# Nanobody substitutions against a DUF3850 protein

The target, a DUF3850 domain-containing protein from Syntrophaceae: MRHELKTDGDVFQAVLDGRKTYELRFDDRDYKIDDELLLREVKYTGEEMRNGKPLVYTGSAILVRVTHILRGPAYGLMEGWVIMSIIRAVKDSQE

The starting nanobody (VHH): QVQLQESGGGLVQPGGSLRLSCAASGRTIDIYLASWFRQAPGKEREFVAVASRKRGRPFYADSVQGRFTVSRDDAKNTVYLQMNSLKPEDTAVYYCAISFDDRPLGGDYYWGQGTQVTVSS

Computed backbone of the complex, before any changes:
């Protein structure tokens, strides 16, 4: 299953640089190990969009694969929230 | 700014039902997460229920599972908590908490002022 997620620019860069190896989201999509996340970079933050800025995708995206899921409630993580370990799904030359 | 108004609280006998409402005003952006929390006297605030978008999977605290149902009317920008089979231990101030974005850092919750629910003989 592939899920598209809006990603702020600084977070997007951290994933791209290999500095951020996890994703924190509410599990309204029933995430599974081996699911793919297409992280799409957006121009404006959630707060800016709440204040009237439009949804604008920059055109950059990173494909990652979920390798492990921590499901709340646990460690201060609330019911319904998940932390997903991610690895870049780079260079699938079989396709 | 977003303002939230809870309503529907009151005094009810054990085994009774109430339906709480939380109306969001001030913005036209669709609600992403709709949550209910409660706080009994002398206790910390605790999670009750959460749902995303109309077809999203809801989550409930174990103590209310099977008795409470969270729902929403997106046309009215309103979130509901249907409370059935009420018990004295459900007595609390109930709070609505809403977010408008799925990104954690940009998805701060907006909180209502609370509505009192009292379950007593």
């Amino acid at each position: 299953m592939r899920h598209e997620l809006k990603t702020d620019g600084d977070v997007f860069q951290a994933v791209l640089d290999g500095r951020k190896t996890y994703e924190l989201r509410f599990d309204d999509r029933d995430y599974k190990i081996d699911d793919e996340l297409l992280l799409r970079e957006v121009k404006y933050t959630g707060e800016e969009m709440r204040n009237g800025k439009p949804l604008v995708y920059t055109g950059s995206a990173i494909l990652v694969r979920v390798t492990h899921i921590l499901r709340g409630p646990a460690y201060g993580l609330m019911e319904g929230w998940v932390i997903m370990s991610i690895i870049r799904a780079v260079k699938d030359s079989q396709e | 700014q977003v303002q939230l108004q809870e309503s529907g609280g009151g005094l009810v006998q054990p085994g009774g039902s109430l339906r709480l409402s939380c109306a969001a005003s001030g913005r036209t952006i669709d609600i992403y997460l709709a949550s209910w929390f409660r706080q009994a006297p002398g206790k910390e605030r605790e999670f009750v229920a959460v749902a995303s978008r109309k077809r999203g999977r809801p989550f409930y605290a174990d103590s209310v599972q099977g008795r409470f149902t969270v729902s929403r009317d997106d046309a009215k920008n309103t979130v509901y908590l249907q409370m059935n089979s009420l018990k004295p231990e459900d007595t609390a101030v109930y709070y609505c908490a809403i977010s408008f974005d799925d990104r954690p850092l940009g998805g701060d919750y907006y909180w209502g002022q609370g509505t009192q629910v009292t379950v007593s003989s």

The target site combined a hydrophobic patch (Leu24, Phe26, Met78, Trp81), a charged cluster (Lys6, Asp8, Arg25, Asp28, Arg29) and a helix bearing Met49 and Arg50. Numbering is sequential along each chain and follows no antibody scheme.

Nothing here was measured: the structures were predicted, and each effect reflects a computed assessment of the interface. All substitutions were in the binder, and each variant was built on and compared with the reference, the best design so far.

## Variant 1

In p.Arg27Trp + p.Arg103Trp + p.Tyr109Glu, two arginines became aromatic. Binder Arg27 had hydrogen-bonded to the target helix, Arg103 had paired with target Asp8, and Tyr109 had grazed target Trp81. Predicted affinity fell. No reliable pose emerged, so loss of the arginines' polar bonds was only a possible cause.

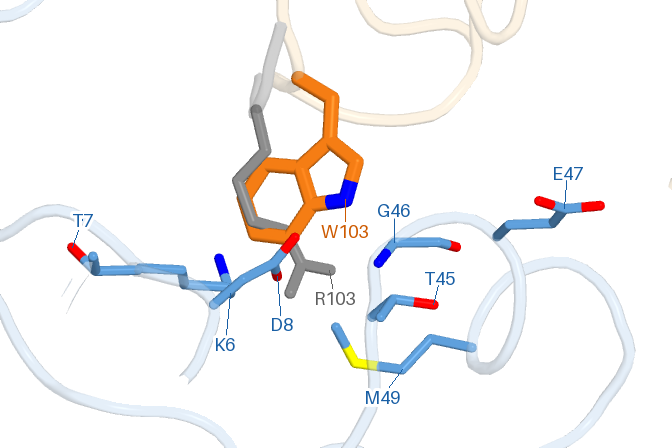
Binder p.Arg103Trp near target Lys6, Asp8 and Thr45, with the old side chain gray, the new orange and target residues blue. Here and below, any dashes link polar atoms that lie close in one sampled model; the discussion ignores those that don't recur across predictions.

## Variant 2

Before p.Phe59Leu + p.Gly107Asp + p.Tyr110Asn, binder Phe59 lay against target Phe26 and Gly80, while Gly107 brushed and Tyr110 hydrogen-bonded to target Arg50. Computed binding went down. The binder's placement was uncertain, but removing two rings may have cost packing.

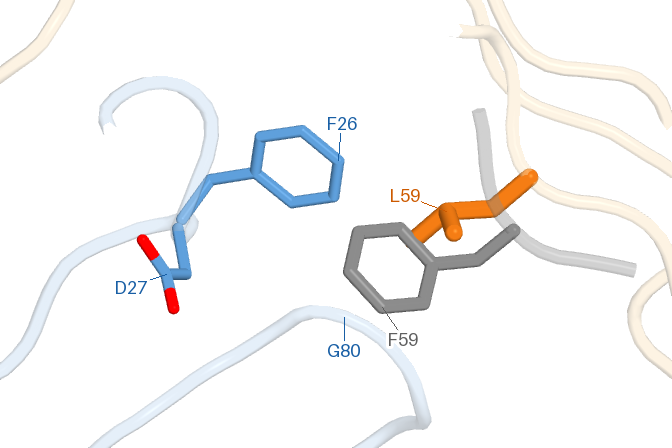
Binder p.Phe59Leu near target Phe26 and Gly80.

## Variant 3

The set p.Ser52Asn + p.Phe59Met + p.Gly106Ser changed two neighbors of target Phe26 and a glycine whose backbone bonded to target Arg50. It was predicted to be harmless but no improvement, so the reference stayed. Asn52 and Ser106 hydrogen-bonded to target Asp28 and Asp8, respectively, perhaps offsetting lost packing against target Phe26 and Met78.

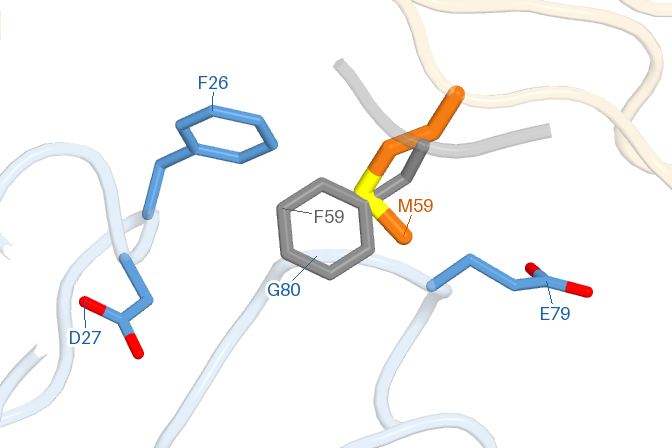
Binder p.Phe59Met near target Phe26, Glu79 and Gly80.

## Variant 4

With p.Arg27Tyr + p.Leu33Tyr + p.Gly107Ser, two neighbors of target Arg50 changed, as did the leucine resting on target Phe26 and Trp81. Predicted affinity fell sharply. Tyrosine may have fitted the patch poorly, though no dependable pose could confirm this.

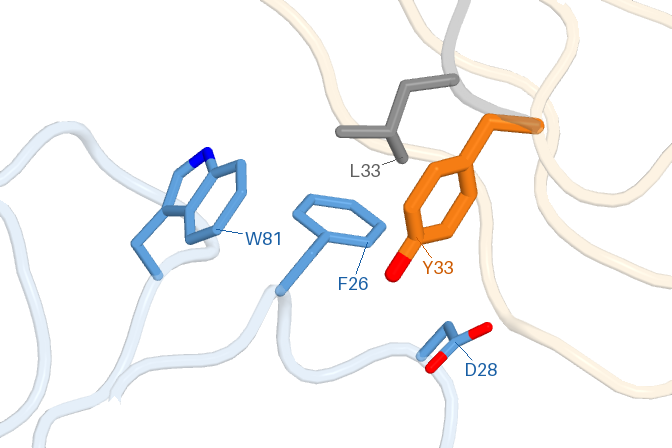
Binder p.Leu33Tyr near target Phe26 and Trp81.

## Variant 5

Next, p.Arg27Ser + p.Leu33Ser + p.Tyr110Ile shortened that leucine and replaced two hydrogen-bond partners of target Arg50. This was predicted to be very harmful. The complex was poorly defined; plausibly, the grip on both patch and helix weakened.

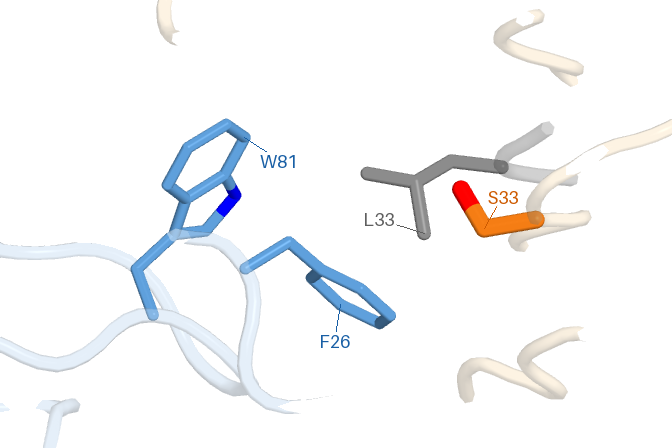
Binder p.Leu33Ser near target Phe26 and Trp81.

## Variant 6

The substitutions p.Tyr32Ser + p.Arg103Gly + p.Tyr110Glu replaced partners of target Asp28, Asp8 and Arg50, respectively. Computed binding went down steeply. No trustworthy pose remained, possibly because separate polar anchors vanished together.

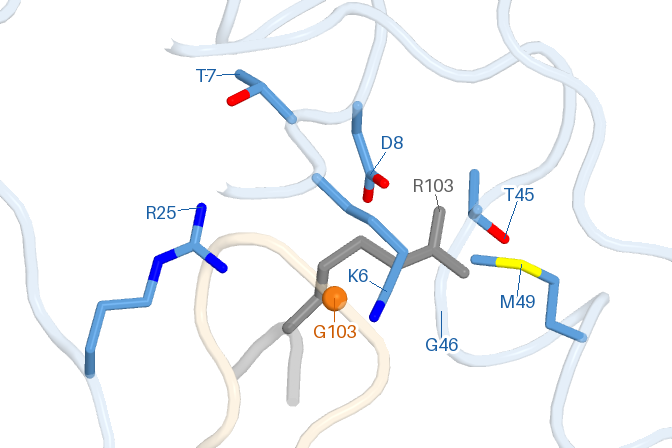
Binder p.Arg103Gly near target Lys6, Asp8 and Thr45.

## Variant 7

The combination p.Asp101Thr + p.Asp102Gln + p.Asp108Pro removed three acids from CDR3, the third binding loop. Asp102 had formed salt bridges with target Lys6, Arg25 and Arg29; the others had made only glancing contact. The set was predicted to impair binding. Lost charge pairing was a likely reason, although the pose was unresolved.

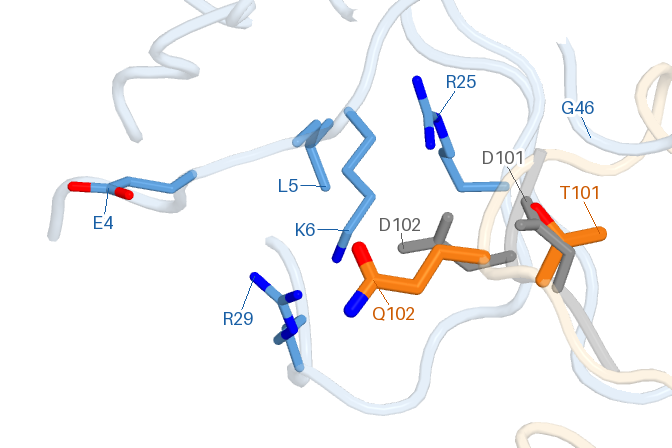
Binder p.Asp102Gln + p.Asp101Thr near target Lys6, Arg25 and Arg29.

## Variant 8

In p.Phe100Asp + p.Asp102Asn + p.Gly106Arg, the salt-bridging aspartate changed alongside two partners of target Arg50. Predicted affinity fell, and the binder could not be placed reliably. Asparagine resembles aspartate but is neutral, again suggesting a role for charge, though the other substitutions could have contributed.

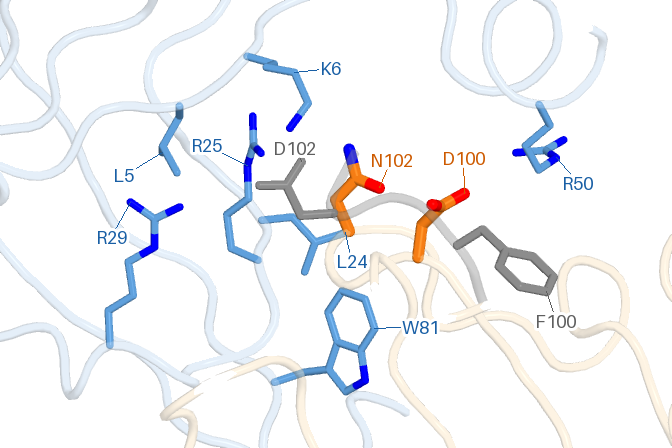
Binder p.Asp102Asn + p.Phe100Asp, laid onto the earlier design's pose, near target Lys6, Arg25, Arg29 and Arg50.

## Variant 9

CDR2 received p.Lys54His + p.Arg57Lys + p.Pro58Ile. Of these residues, only Arg57 had held a steady contact, a salt bridge to target Asp30. Predicted affinity rose, and all three substitutions entered the new reference. His54 lay against target Asp28 and Arg29, Lys57 met target Asp28, and Ile58 found no steady partner. Broader coverage of this target loop may have outweighed the lost bridge.

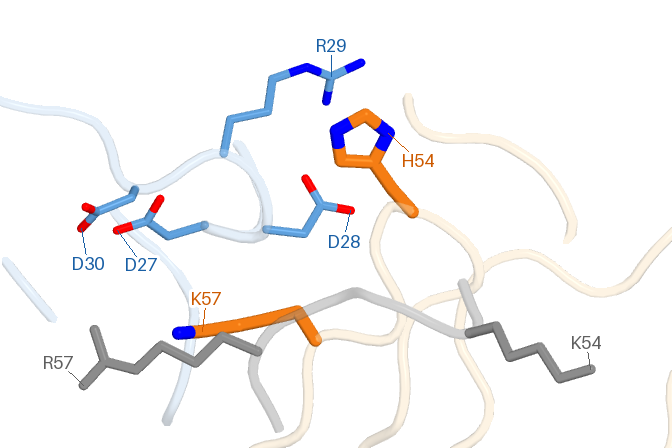
Binder p.Arg57Lys + p.Lys54His near target Asp28, Arg29 and Asp30.

## Variant 10

The set p.Asp101Gln + p.Asp102His + p.Tyr109Phe replaced the acid facing the target's basic residues and two lightly engaged side chains. It was predicted to be harmful. His102 hydrogen-bonded to target Arg25 but formed no salt bridges. New packing, by Gln101 on target Met49 and Phe109 on target Trp81, apparently could not compensate.

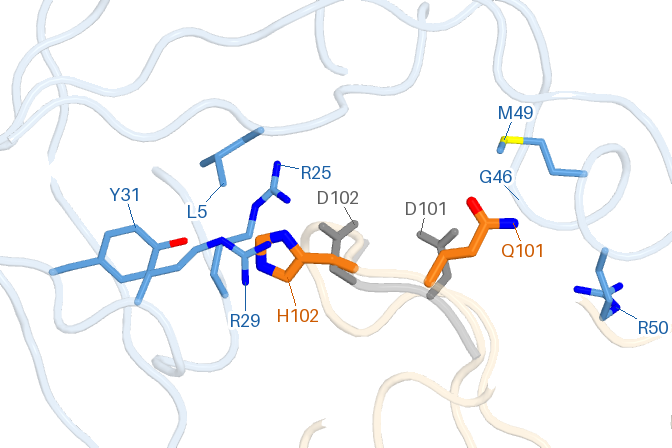
Binder p.Asp102His + p.Asp101Gln near target Arg25, Arg29 and Met49.

## Variant 11

Before p.Lys57Arg + p.Asp101Trp + p.Tyr110Glu, Lys57 touched target Asp28, Asp101 skimmed target Lys6 and Gly46, and Tyr110 held target Arg50. Computed binding went far down. Arg57 regained its bridge to target Asp30 and Trp101 reached the helix, but Glu110 scarcely met target Arg50. An opposite charge seemed a poor replacement for tyrosine's ring and hydroxyl.

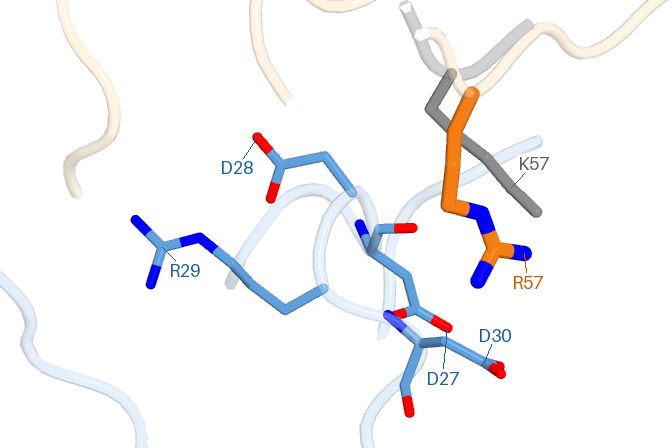
Binder p.Lys57Arg near target Asp27, Asp28 and Asp30.

## Variant 12

With p.Arg103Trp + p.Tyr109Arg + p.Tyr110Val, partners of target Asp8 and Arg50 changed, along with a tyrosine grazing target Trp81. Predicted affinity fell. Trp103 rested on target Gly46, while Arg109 and Val110 lacked steady contacts. Packing gained elsewhere probably did not repay the missing polar bonds.

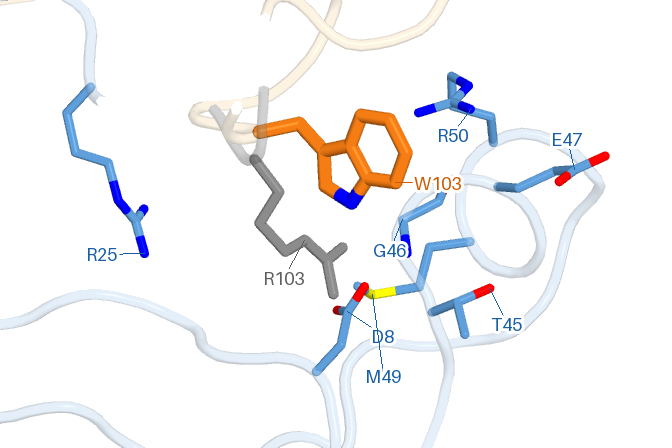
Binder p.Arg103Trp near target Asp8 and Gly46.

## Variant 13

The substitutions p.Leu105Phe + p.Gly106Asp + p.Asp108Tyr altered a leucine without steady contacts and two residues that brushed the target helix. They were predicted to be helpful, and all joined the reference. Phe105 lay against target Gly46, Glu47 and Arg50, Tyr108 met target Trp81, and Asp106 had no stable partner. The rings likely buried more surface while sparing the existing salt bridges.

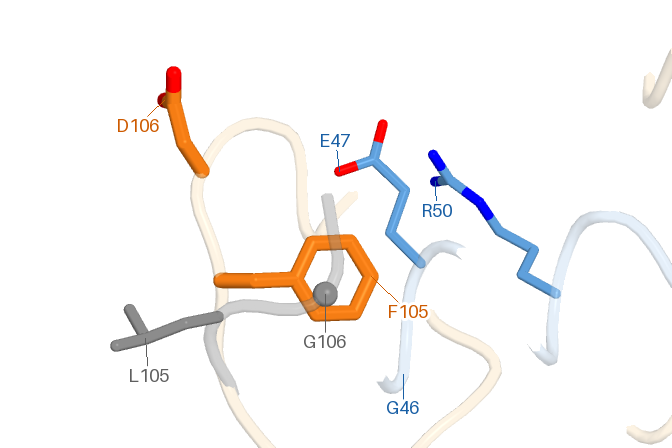
Binder p.Gly106Asp + p.Leu105Phe near target Gly46, Glu47 and Arg50, with the old binder laid onto the new pose.

## Variant 14

In p.Val50Leu + p.Arg103Ile + p.Tyr108Leu, partners of target Phe26, Asp8 and Trp81 were exchanged. This was predicted to impair binding severely. Leu50 still touched target Phe26, but Ile103 and Leu108 met the helix instead of the former partners. Binder Asp102 also lost its bridge to target Arg25, suggesting that disruption spread along CDR3.

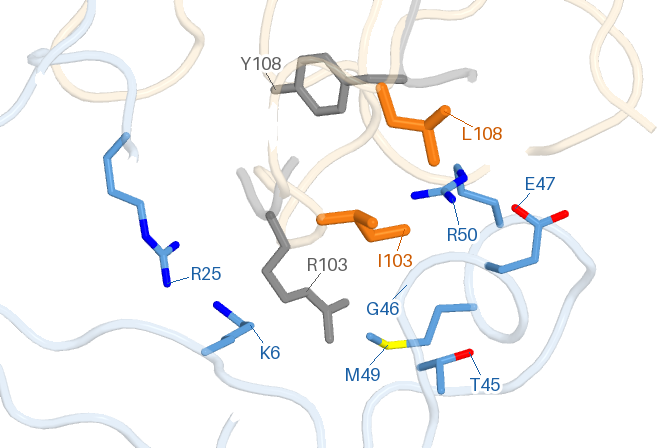
Binder p.Arg103Ile + p.Tyr108Leu near target Met49 and Arg50.

## Variant 15

Before p.His54Tyr + p.Pro104Trp + p.Tyr108Ile, His54 touched target Asp28 and Arg29, Pro104 touched target Leu24 and Trp81, and Tyr108 shared that tryptophan. Computed binding went down. The replacements kept those partners, and Trp104 added target Met78. However, binder Asp102 lost its bridge to target Lys6 and approached the like-charged target Asp28, perhaps because the bulky ring shifted the loop.

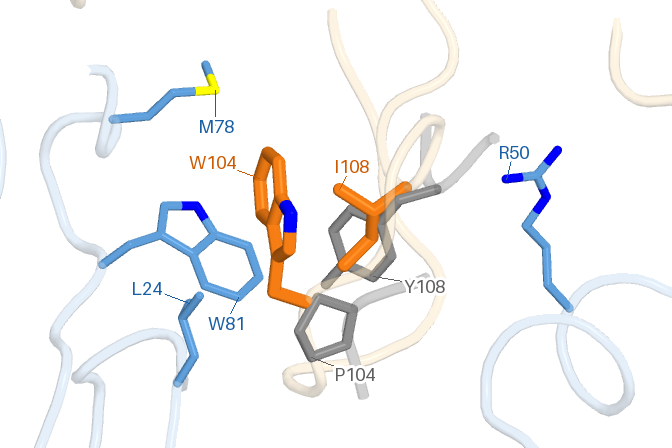
Binder p.Pro104Trp + p.Tyr108Ile near target Leu24, Met78 and Trp81.

## Variant 16

The set p.Arg27Gln + p.Leu33Phe + p.Ser52Tyr replaced an arginine by then only skimming the helix and enlarged two residues touching target Phe26. Predicted affinity fell steeply. Crowding was a plausible cause, but there was no reliable pose to inspect.

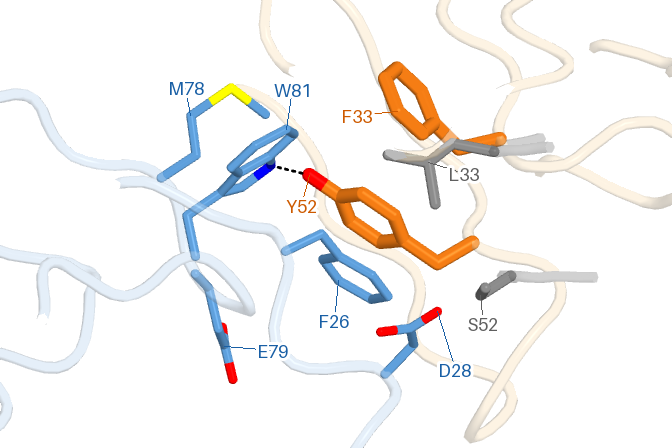
Binder p.Ser52Tyr + p.Leu33Phe near target Phe26, Asp28 and Trp81.

## Variant 17

With p.Phe59Tyr + p.Arg103Lys + p.Pro104Gly, partners of target Phe26, Asp8 and Leu24 changed. The combination was predicted to be harmful. Tyr59 still covered target Phe26 and Lys103 kept the bridge to target Asp8, but Gly104 made little contact and Asp102 lost its bridge to target Arg25. Glycine may have loosened a loop that proline had braced.

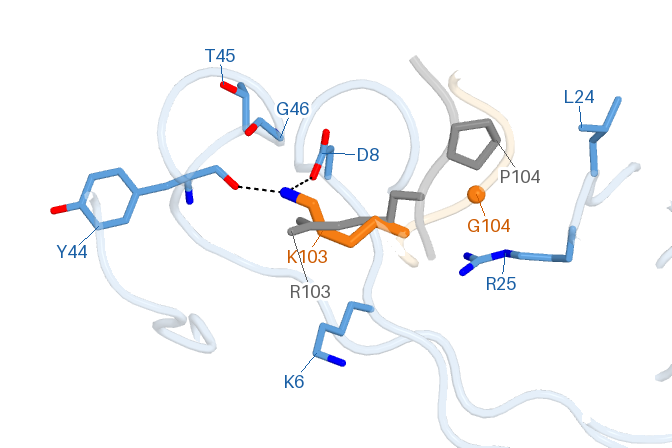
Binder p.Arg103Lys + p.Pro104Gly near target Asp8, Leu24 and Arg25.

## Variant 18

In p.Phe59Asn + p.Arg103Asn + p.Phe105Asn, asparagines replaced residues engaging the target's Phe26, Asp8 and helix. Computed binding went down greatly. All three made only faint contact, probably being too short and polar to replace the rings and lacking arginine's charge.

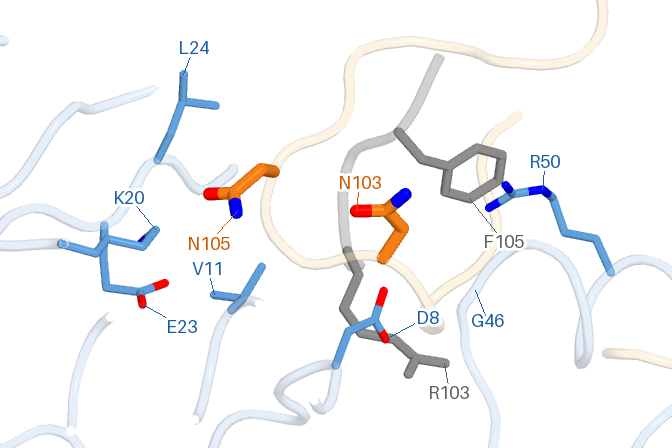
Binder p.Arg103Asn + p.Phe105Asn near target Asp8, Val11 and Arg50.

## The resulting design

Variant 13 was the best overall, carrying p.Lys54His + p.Arg57Lys + p.Pro58Ile + p.Leu105Phe + p.Gly106Asp + p.Asp108Tyr. Its predicted binding was far better than the starting design's, and its interface was modelled with moderate confidence.

Its sequence: QVQLQESGGGLVQPGGSLRLSCAASGRTIDIYLASWFRQAPGKEREFVAVASRHRGKIFYADSVQGRFTVSRDDAKNTVYLQMNSLKPEDTAVYYCAISFDDRPFDGYYYWGQGTQVTVSS

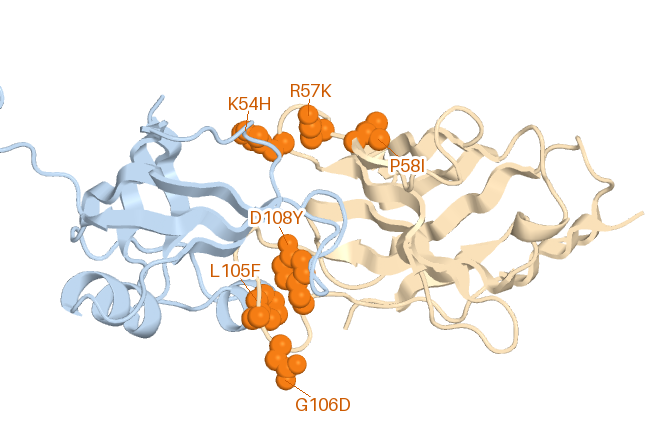
The whole final complex, with the target pale blue, the binder pale orange and side chains that differ from the start as orange spheres.

## What this target wants

Because substitutions came in threes, preferences at single positions remain inferences. The predictions favor an acid at binder position 102, facing target Lys6, Arg25 and Arg29, and a long positive side chain at 103, reaching target Asp8. They also favor a compact Pro104 on target Leu24, and Phe100 and Tyr110 against target Arg50. Around target Phe26, they support keeping binder Leu33, Val50, Phe59 and a small polar residue at 52.

Predicted gains came where little-used positions found partners: His54 on the target's Asp28 loop, Phe105 on its helix and Tyr108 on its Trp81. The predictions disfavor sets that neutralize binder position 102 or 103, remove the ring at 110, make 104 bulky or flexible, or make 33 aromatic or small and polar. They favor adding packing at the edges while preserving the central charge pairs.